Shaping an antibody interface on human COA8

The target is human cytochrome c oxidase assembly factor 8 (COA8), and the binder is an antibody Fv. Its site is a helical surface rich in charged side chains, with a few hydrophobic ones among them. All structures and binding outcomes here are computed, not measured.

Target sequence: APERGAERRDTAPSGVSRFCPPRKSCHDWIGPPDKYSNLRPVHFYIPENESPLEQKLRKLRQETQEWNQQFWANQNLTFSKEKEEFIHSRLKTKGLGLRTESGQKATLNAEEMADFYKEFLSKNFQKHMYYNRDWYKRNFAITFFMGKVALERIWNKLKQKQKKRSN

Starting antibody: VH: EVQLVESGGGLVQPGRSLRLSCAASGFTFSSYGMNWVRQAPGKGLEWVSYISSSGGSTSYADSVQGRFTISRDNGKNSLYLQMNSLRAEDTALYFCAKDTEYGSWSFDYWGQGTMVTVSS VL: QSELTQPRSVSGSPGQSVTISCTGTSSNIGADYDVHWYQQHPGKAPKLLISDNSNRPSGVPDRFSGSKSGNTASLTISGLQAEDEADYYCQSYDSSLDAYVFGTGTDVTVL

Folding the sequences together gives this model.
């Protein structure tokens, strides 16, 4: 099975190019932030003579990007859902409505919200530990294959120089 | 201990549907891609389908493209194969198989399989 | 369906070496995609025996070795034992099919 695609999207992207047509692109390019994960996707260039190593690296980078986008999209949705539930529960305990007289959503003060933030961080600690472990494993693998691809390209250049000199 | 347990096989008529399940334990399911591989009675192994760890990427053998759908639920540590428009040639023992780590396109743990028989 | 070609059967006496060939095409092994090997005893699930041409996973005896050259990969069992009697499959990736492909399978018999 292909390992995971897409990688290194947990850091601020260093874009290569803003626009190339997808099928004729000579560079990876970076799209706008994803609505749910708030991450910028990379759209990967596929060379015509892609080697098996190059394909492994590309698919690993693509799948890593998918994995990272899904993790943060899910975390953002969970955060929003649990925040609303916490607020509704505390307002109910205080005998207050869900909306103010102006029709805006009722909120809790900063001290009350701090309890939510502490609870959310504590509840999700283990999930983030597994995320970090996987992130390092994926980035190690990506770096390893980047090195192998670089060596493959150097080797191919040397073979072409040898052919040129011998005719 | 890594375990993969398939279920949902059975005897069905051609044209009907079945859904296979695979329950995973003993590893972080959401970190690995998963596959279905089948073996017709007395025959060799045939790869059927792949799904990435997040579920965002899938692929299928030509023989099942358009009829089978692989999916996963990482919250339930479960892998699924929806098999529609079944044919006699889909008769096989269906294995659930886990990807290895580190960019190896190989399958390091397998379940014991669930038998699907398609007979008119 | 494209398959990697293996001999139907191979036999040897205990203590001998046997070699199973796995021959592909320019779209799989010949394109330099890695080859993996699986052992399957009757009625059992396959077990990963060799990955990435020659890597032996933990728990696999060192009498199993693999190699790849050109369009062909080989699995060698040195010091054949009774428990090695099983079916053996190679596996690779085929770029023209965009699919994983298995070999036809080899029945190893210990005489």

HC and LC mark the antibody's heavy and light chains, and numbering is sequential along each chain.

At the start, HC Thr28 and Ser31 hydrogen bond to target Arg133 and Asp134. In CDR-H2, HC Tyr50 bonds to target Glu63, HC Ser52 and Ser57 to target Glu66, and HC Ser53 to target Arg138. HC Trp105 lies against target Gln55, Lys56 and Lys59, while LC Tyr33 meets target Pro52 and Gln55. HC Glu101, LC Asp34 and LC Asp98 form salt bridges with target Lys137, Lys56 and Lys59, respectively. Each mutant is built on, and compared with, the best design so far, called the baseline.

Mutant 1. HC Ser53Trp/LC Asp32Gly is a far poorer predicted binder. HC Ser53 hydrogen bonds to target Arg138 in the baseline, while LC Asp32 only grazes target Pro52. The mutant cannot be placed reliably on the target, so its contacts are unknown. Tryptophan may be too bulky for the serine's place, though the two changes are not separated here.

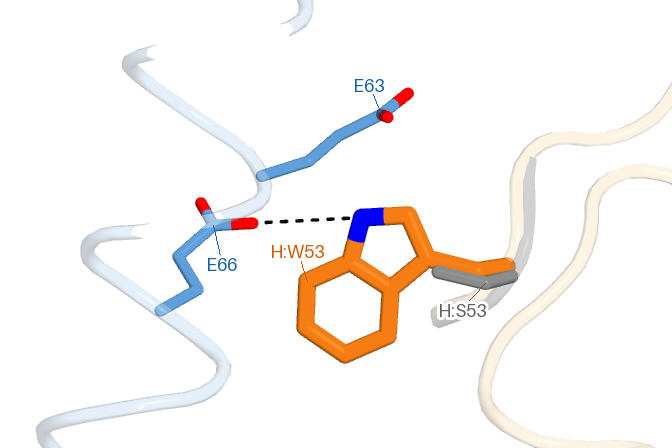
HC Ser53Trp near target Glu63 and Glu66, with the old binder laid onto the new pose; the old side chain is gray, the new one orange and target residues blue. Dashes in these pictures mark polar contacts in a single prediction; the text follows the consensus of the predictions, so the two can differ.

Mutant 2. HC Ser53His/LC Asp32Gly gives a poorer predicted binder. Histidine trades the bond to target Arg138 for packing against Glu63 and Trp67, and nearby HC Tyr50, Ser52 and Ser54 lose packing contacts. LC Gly32 still brushes target Pro52. The ring seems to fit only at its neighbours' expense.

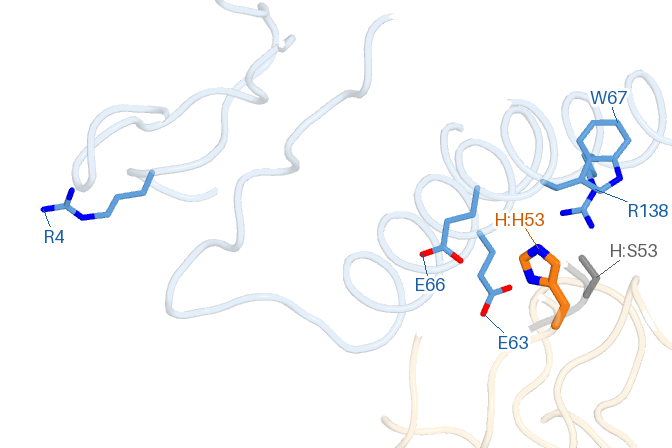
HC Ser53His with target Glu63, Glu66, Trp67 and Arg138.

Mutant 3. HC Tyr50Trp leaves predicted binding about the same and is not kept. Tryptophan rests against target Glu63 without tyrosine's hydrogen bond. HC Gly56 and Tyr102 gain bonds to target Glu66 and Asp134, but HC Ser52 loses its packing and HC Glu101 its salt bridge. These shifts plausibly cancel.

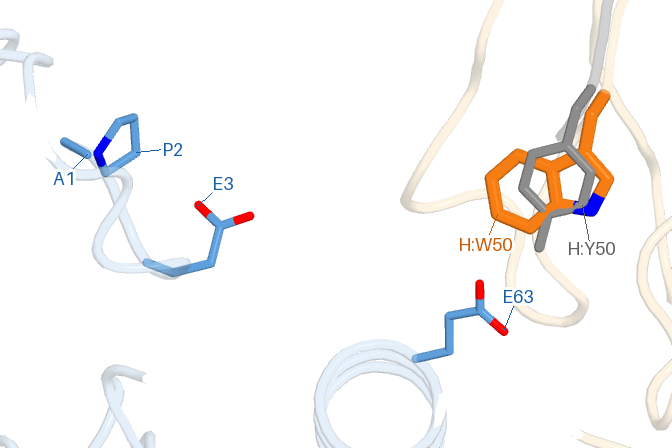
HC Tyr50Trp with target Ala1, Pro2, Glu3 and Glu63.

Mutant 4. With HC Ser106Tyr/LC Asp32Gly, the antibody is a poorer predicted binder. Neither serine nor tyrosine at HC 106 holds a contact with the target, and LC 32 skims target Pro52 before and after. The contacts do not explain the drop.

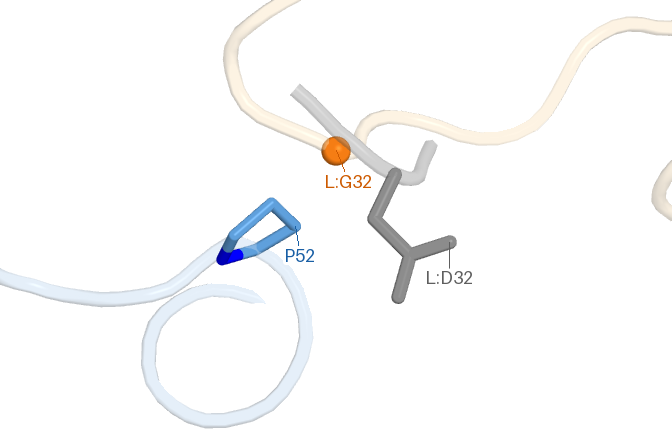
LC Asp32Gly beside target Pro52.

Mutant 5. HC Ser59Glu/Tyr102Phe is a better predicted binder and becomes the baseline. In CDR-H3, HC Tyr102 hardly reaches target Phe145, whereas phenylalanine settles against target Leu60, Lys137 and Arg138. The long carbon stems of lysine and arginine suit an aromatic ring. HC Glu59 makes a faint new contact with target Lys59, HC Ser54 and Asn74 gain hydrogen bonds to target Gln70, and LC Tyr93 loses its bond to target Gln55. The ring's packing may help, but neither change is tested alone.

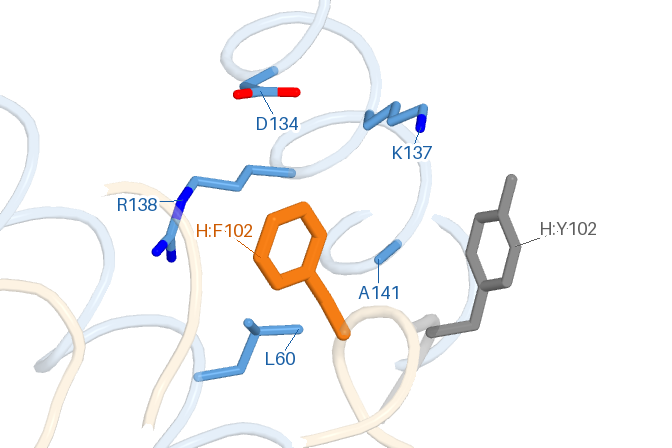
HC Tyr102Phe among target Leu60, Asp134, Lys137, Arg138 and Ala141.

Mutant 6. HC Ser31Trp/Ser54Arg/Phe102Gln with LC Asp34Glu makes a far poorer predicted binder. All four original residues engage the target: HC Ser31 at Asp134 and Arg138, HC Ser54 at Glu66 and Gln70, HC Phe102 through its ring, and LC Asp34 through a salt bridge to Lys56. No dependable arrangement of the complex emerges afterwards. Crowding at the serine positions or loss of the ring could be responsible, but no single change can be blamed.

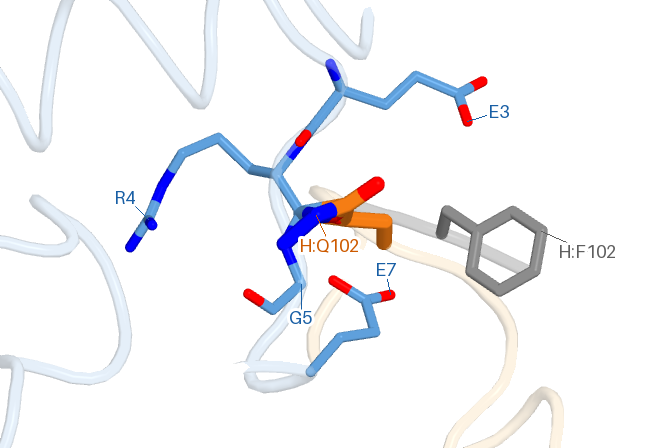
HC Phe102Gln, with the old binder laid onto the new pose, near target Glu3, Arg4, Gly5 and Glu7.

Mutant 7. HC Thr100Phe/Phe102Tyr with LC Asp32Gly/Asp98Glu yields a better predicted binder, and all four changes carry forward. HC Tyr102 now packs just as phenylalanine does, HC 100 and LC 98 have no lasting target contact in either form, and LC 32 remains marginal. HC Ser31 swaps its backbone bond to target Arg138 for a bond to Arg133, while HC Asn74 loses its hydrogen bond and HC Glu101 its salt bridge. These contacts offer no clear reason for the gain.

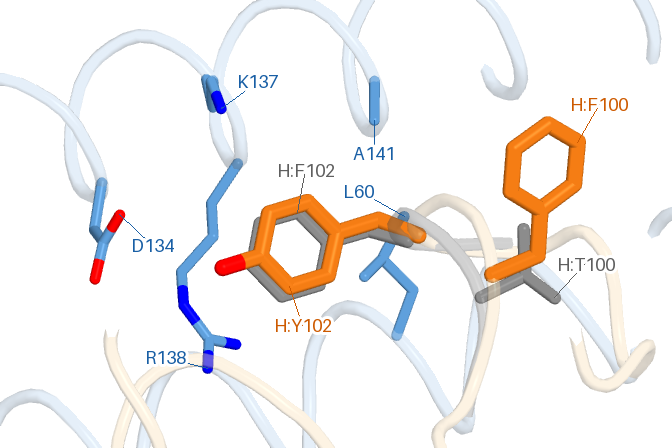
HC Thr100Phe/Phe102Tyr with target Leu60, Asp134, Lys137 and Arg138.

Mutant 8. HC Tyr102Phe/Ser106Ala with LC Asn55Asp is a comparable predicted binder, so the baseline stays. The ring keeps target Lys137 and Arg138 and exchanges Leu60 for Asp134. Neither of the other positions engages the target. Among other shifts, hydrogen bonding to target Glu63 passes from HC Tyr50 to HC Ser53, which suggests an even trade.

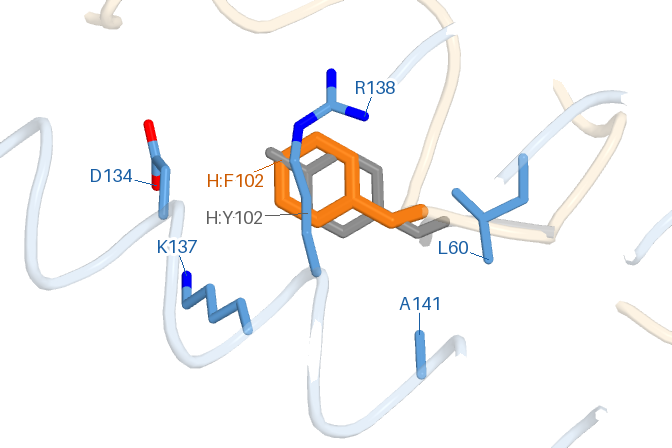
HC Tyr102Phe beside target Leu60, Asp134, Lys137 and Arg138.

Mutant 9. HC Tyr102Phe with LC Asn55Asp/Glu98Asp makes little difference to predicted binding and is set aside. The ring holds target Lys137 and Arg138 but leaves Leu60, and both LC positions remain without a steady partner. HC Ser31 gains contacts with target Asp134 and Arg138 while losing Arg133. Either ring appears acceptable at HC 102.

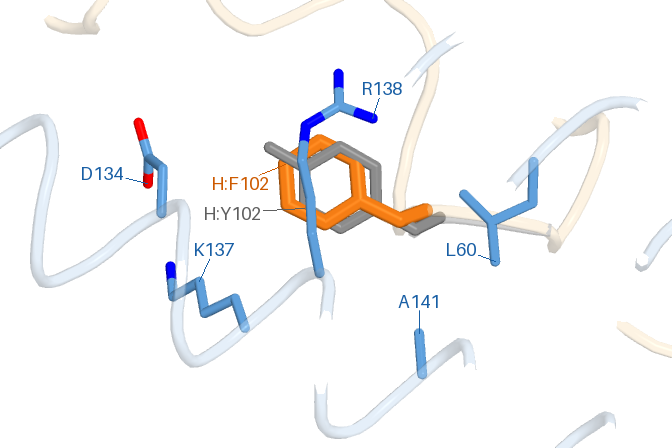
HC Tyr102Phe shown with target Leu60, Asp134, Lys137, Arg138 and Ala141.

Mutant 10. HC Ser53Glu produces a far poorer predicted binder. Since the serine hydrogen bonds to target Arg138, glutamate might seem to offer a salt bridge, yet the complex no longer has a trustworthy placement. Repulsion from target Glu63 and Glu66 may contribute. Size is the explanation that also fits tryptophan and histidine: this position probably needs a small side chain.

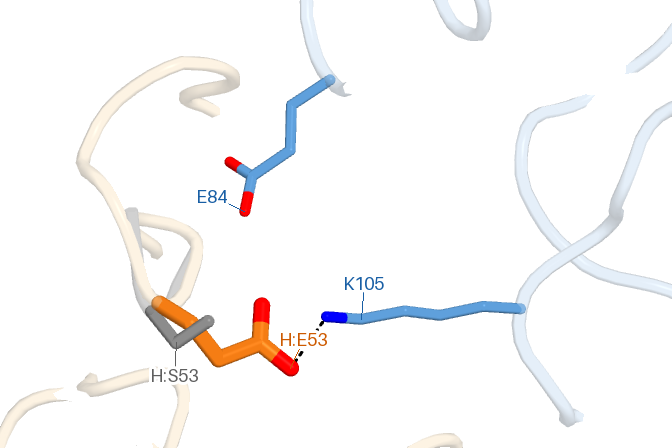
HC Ser53Glu, with the old binder laid onto the new pose, near target Glu84 and Lys105.

Mutant 11. HC Phe100Tyr/Tyr102Phe/Ser106Gly is a slightly better predicted binder and takes over as the baseline. HC Phe102 exchanges target Leu60 for Asp134 while keeping Lys137 and Arg138, and HC 100 and 106 still make no stable contact. The bonds from HC Ser31 to target Arg138 and HC Asn74 to target Gln70 return. HC Ser31 lets go of target Arg133, HC Ser57 of target Glu66, and HC Tyr50 loses its packing. The small gain cannot be assigned to one change.

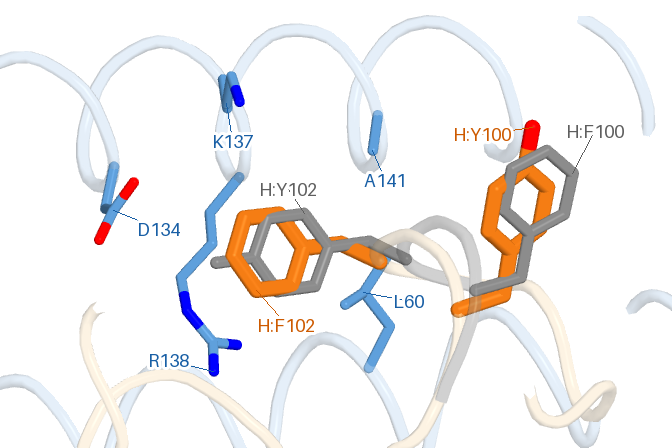
HC Phe100Tyr/Tyr102Phe with target Leu60, Asp134, Lys137 and Arg138.

Mutant 12. HC Tyr50Lys/Ser52Asn with LC Tyr33Gln is a poorer predicted binder. HC Lys50 loses the bond to target Glu63 and forms no salt bridge, despite its charge. LC Gln33 merely grazes target Pro52, where tyrosine covers Pro52 and Gln55 and hydrogen bonds to the latter. HC Trp105 also slips off target Gln55. HC Asn52 keeps its packing and adds a bond to target Glu66, but such polar gains apparently cannot offset losing the two tyrosines.

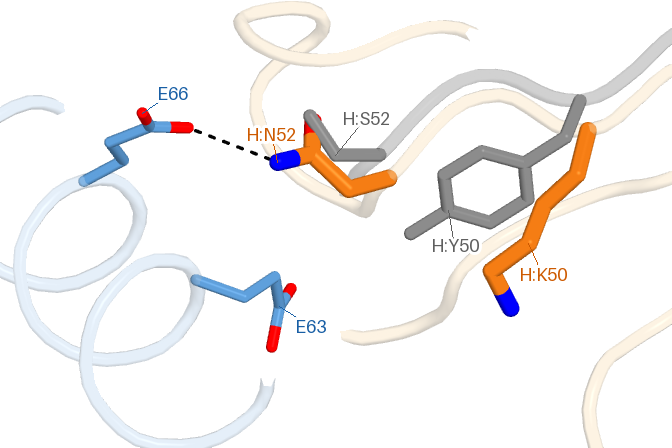
HC Tyr50Lys/Ser52Asn with target Glu63 and Glu66.

Mutant 13. After HC Ser104Thr/Gly106Ser with LC Glu98Asp, predicted binding is much the same, and the baseline stands. HC 104 only brushes target Lys56 as either residue, and the other two positions hold no contact. HC Phe102 loses target Asp134, and LC Asp52 loses a salt bridge to target Lys56, at no evident net cost.

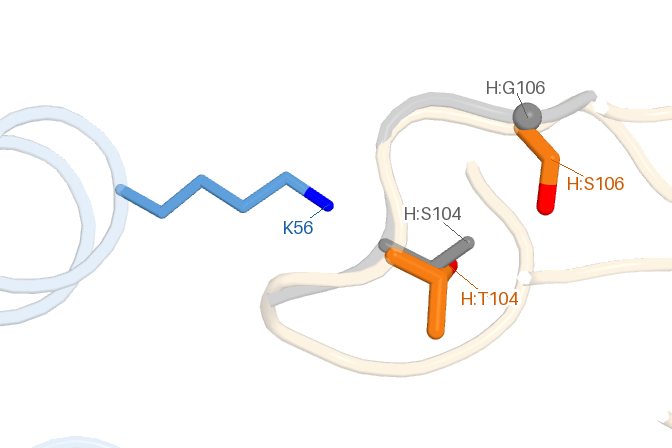
HC Ser104Thr/Gly106Ser near target Lys56.

Mutant 14. LC Glu98Asp is a roughly equivalent predicted binder and is not adopted. Neither acid holds on to the target from this CDR-L3 position in this background, which likely explains why shortening it by one carbon matters little.

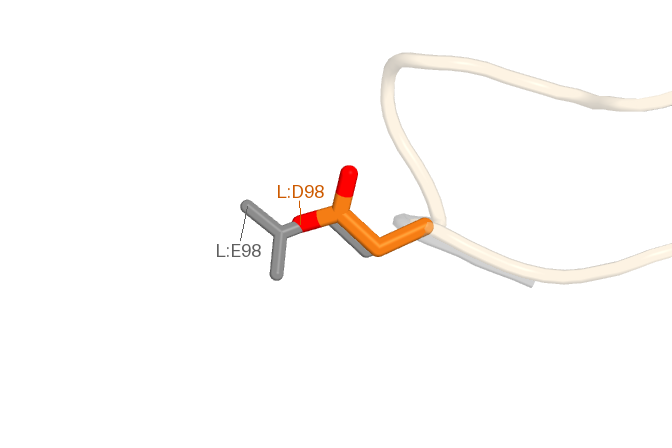
LC Glu98Asp, with no target residue close enough to be drawn.

The best design is mutant 11, a far better predicted binder than the starting antibody, with a confidently modelled interface. It carries HC Ser59Glu/Thr100Tyr/Tyr102Phe/Ser106Gly and LC Asp32Gly/Asp98Glu.

Final antibody: VH: EVQLVESGGGLVQPGRSLRLSCAASGFTFSSYGMNWVRQAPGKGLEWVSYISSSGGSTEYADSVQGRFTISRDNGKNSLYLQMNSLRAEDTALYFCAKDYEFGSWGFDYWGQGTMVTVSS VL: QSELTQPRSVSGSPGQSVTISCTGTSSNIGAGYDVHWYQQHPGKAPKLLISDNSNRPSGVPDRFSGSKSGNTASLTISGLQAEDEADYYCQSYDSSLEAYVFGTGTDVTVL

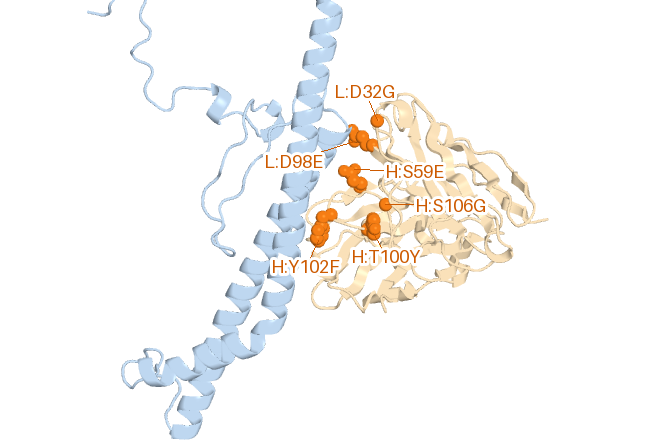
The whole final complex, with the target pale blue, the binder pale orange and side chains that differ from the start as orange spheres.

Against COA8, the predictions favor small polar residues in CDR-H1 and CDR-H2: HC Thr28 and Ser31 for target Arg133, Asp134 and Arg138, HC Ser54 for target Glu66 and Gln70, and, most clearly, HC Ser53 for target Arg138. They favor aromatic rings for packing: phenylalanine or tyrosine at HC 102 against target Lys137 and Arg138, tyrosine or tryptophan at HC 50 by target Glu63, and LC Tyr33 over target Pro52 and Gln55. Target Lys56 is held by HC Trp105, the HC Gly103 backbone and LC Asp34 and Asp52, although none of these is varied alone.

The predictions argue against enlarging HC Ser53, even with an apparently complementary charge. Less directly, they discourage replacing interface rings with flexible polar side chains, or altering several established contacts at once.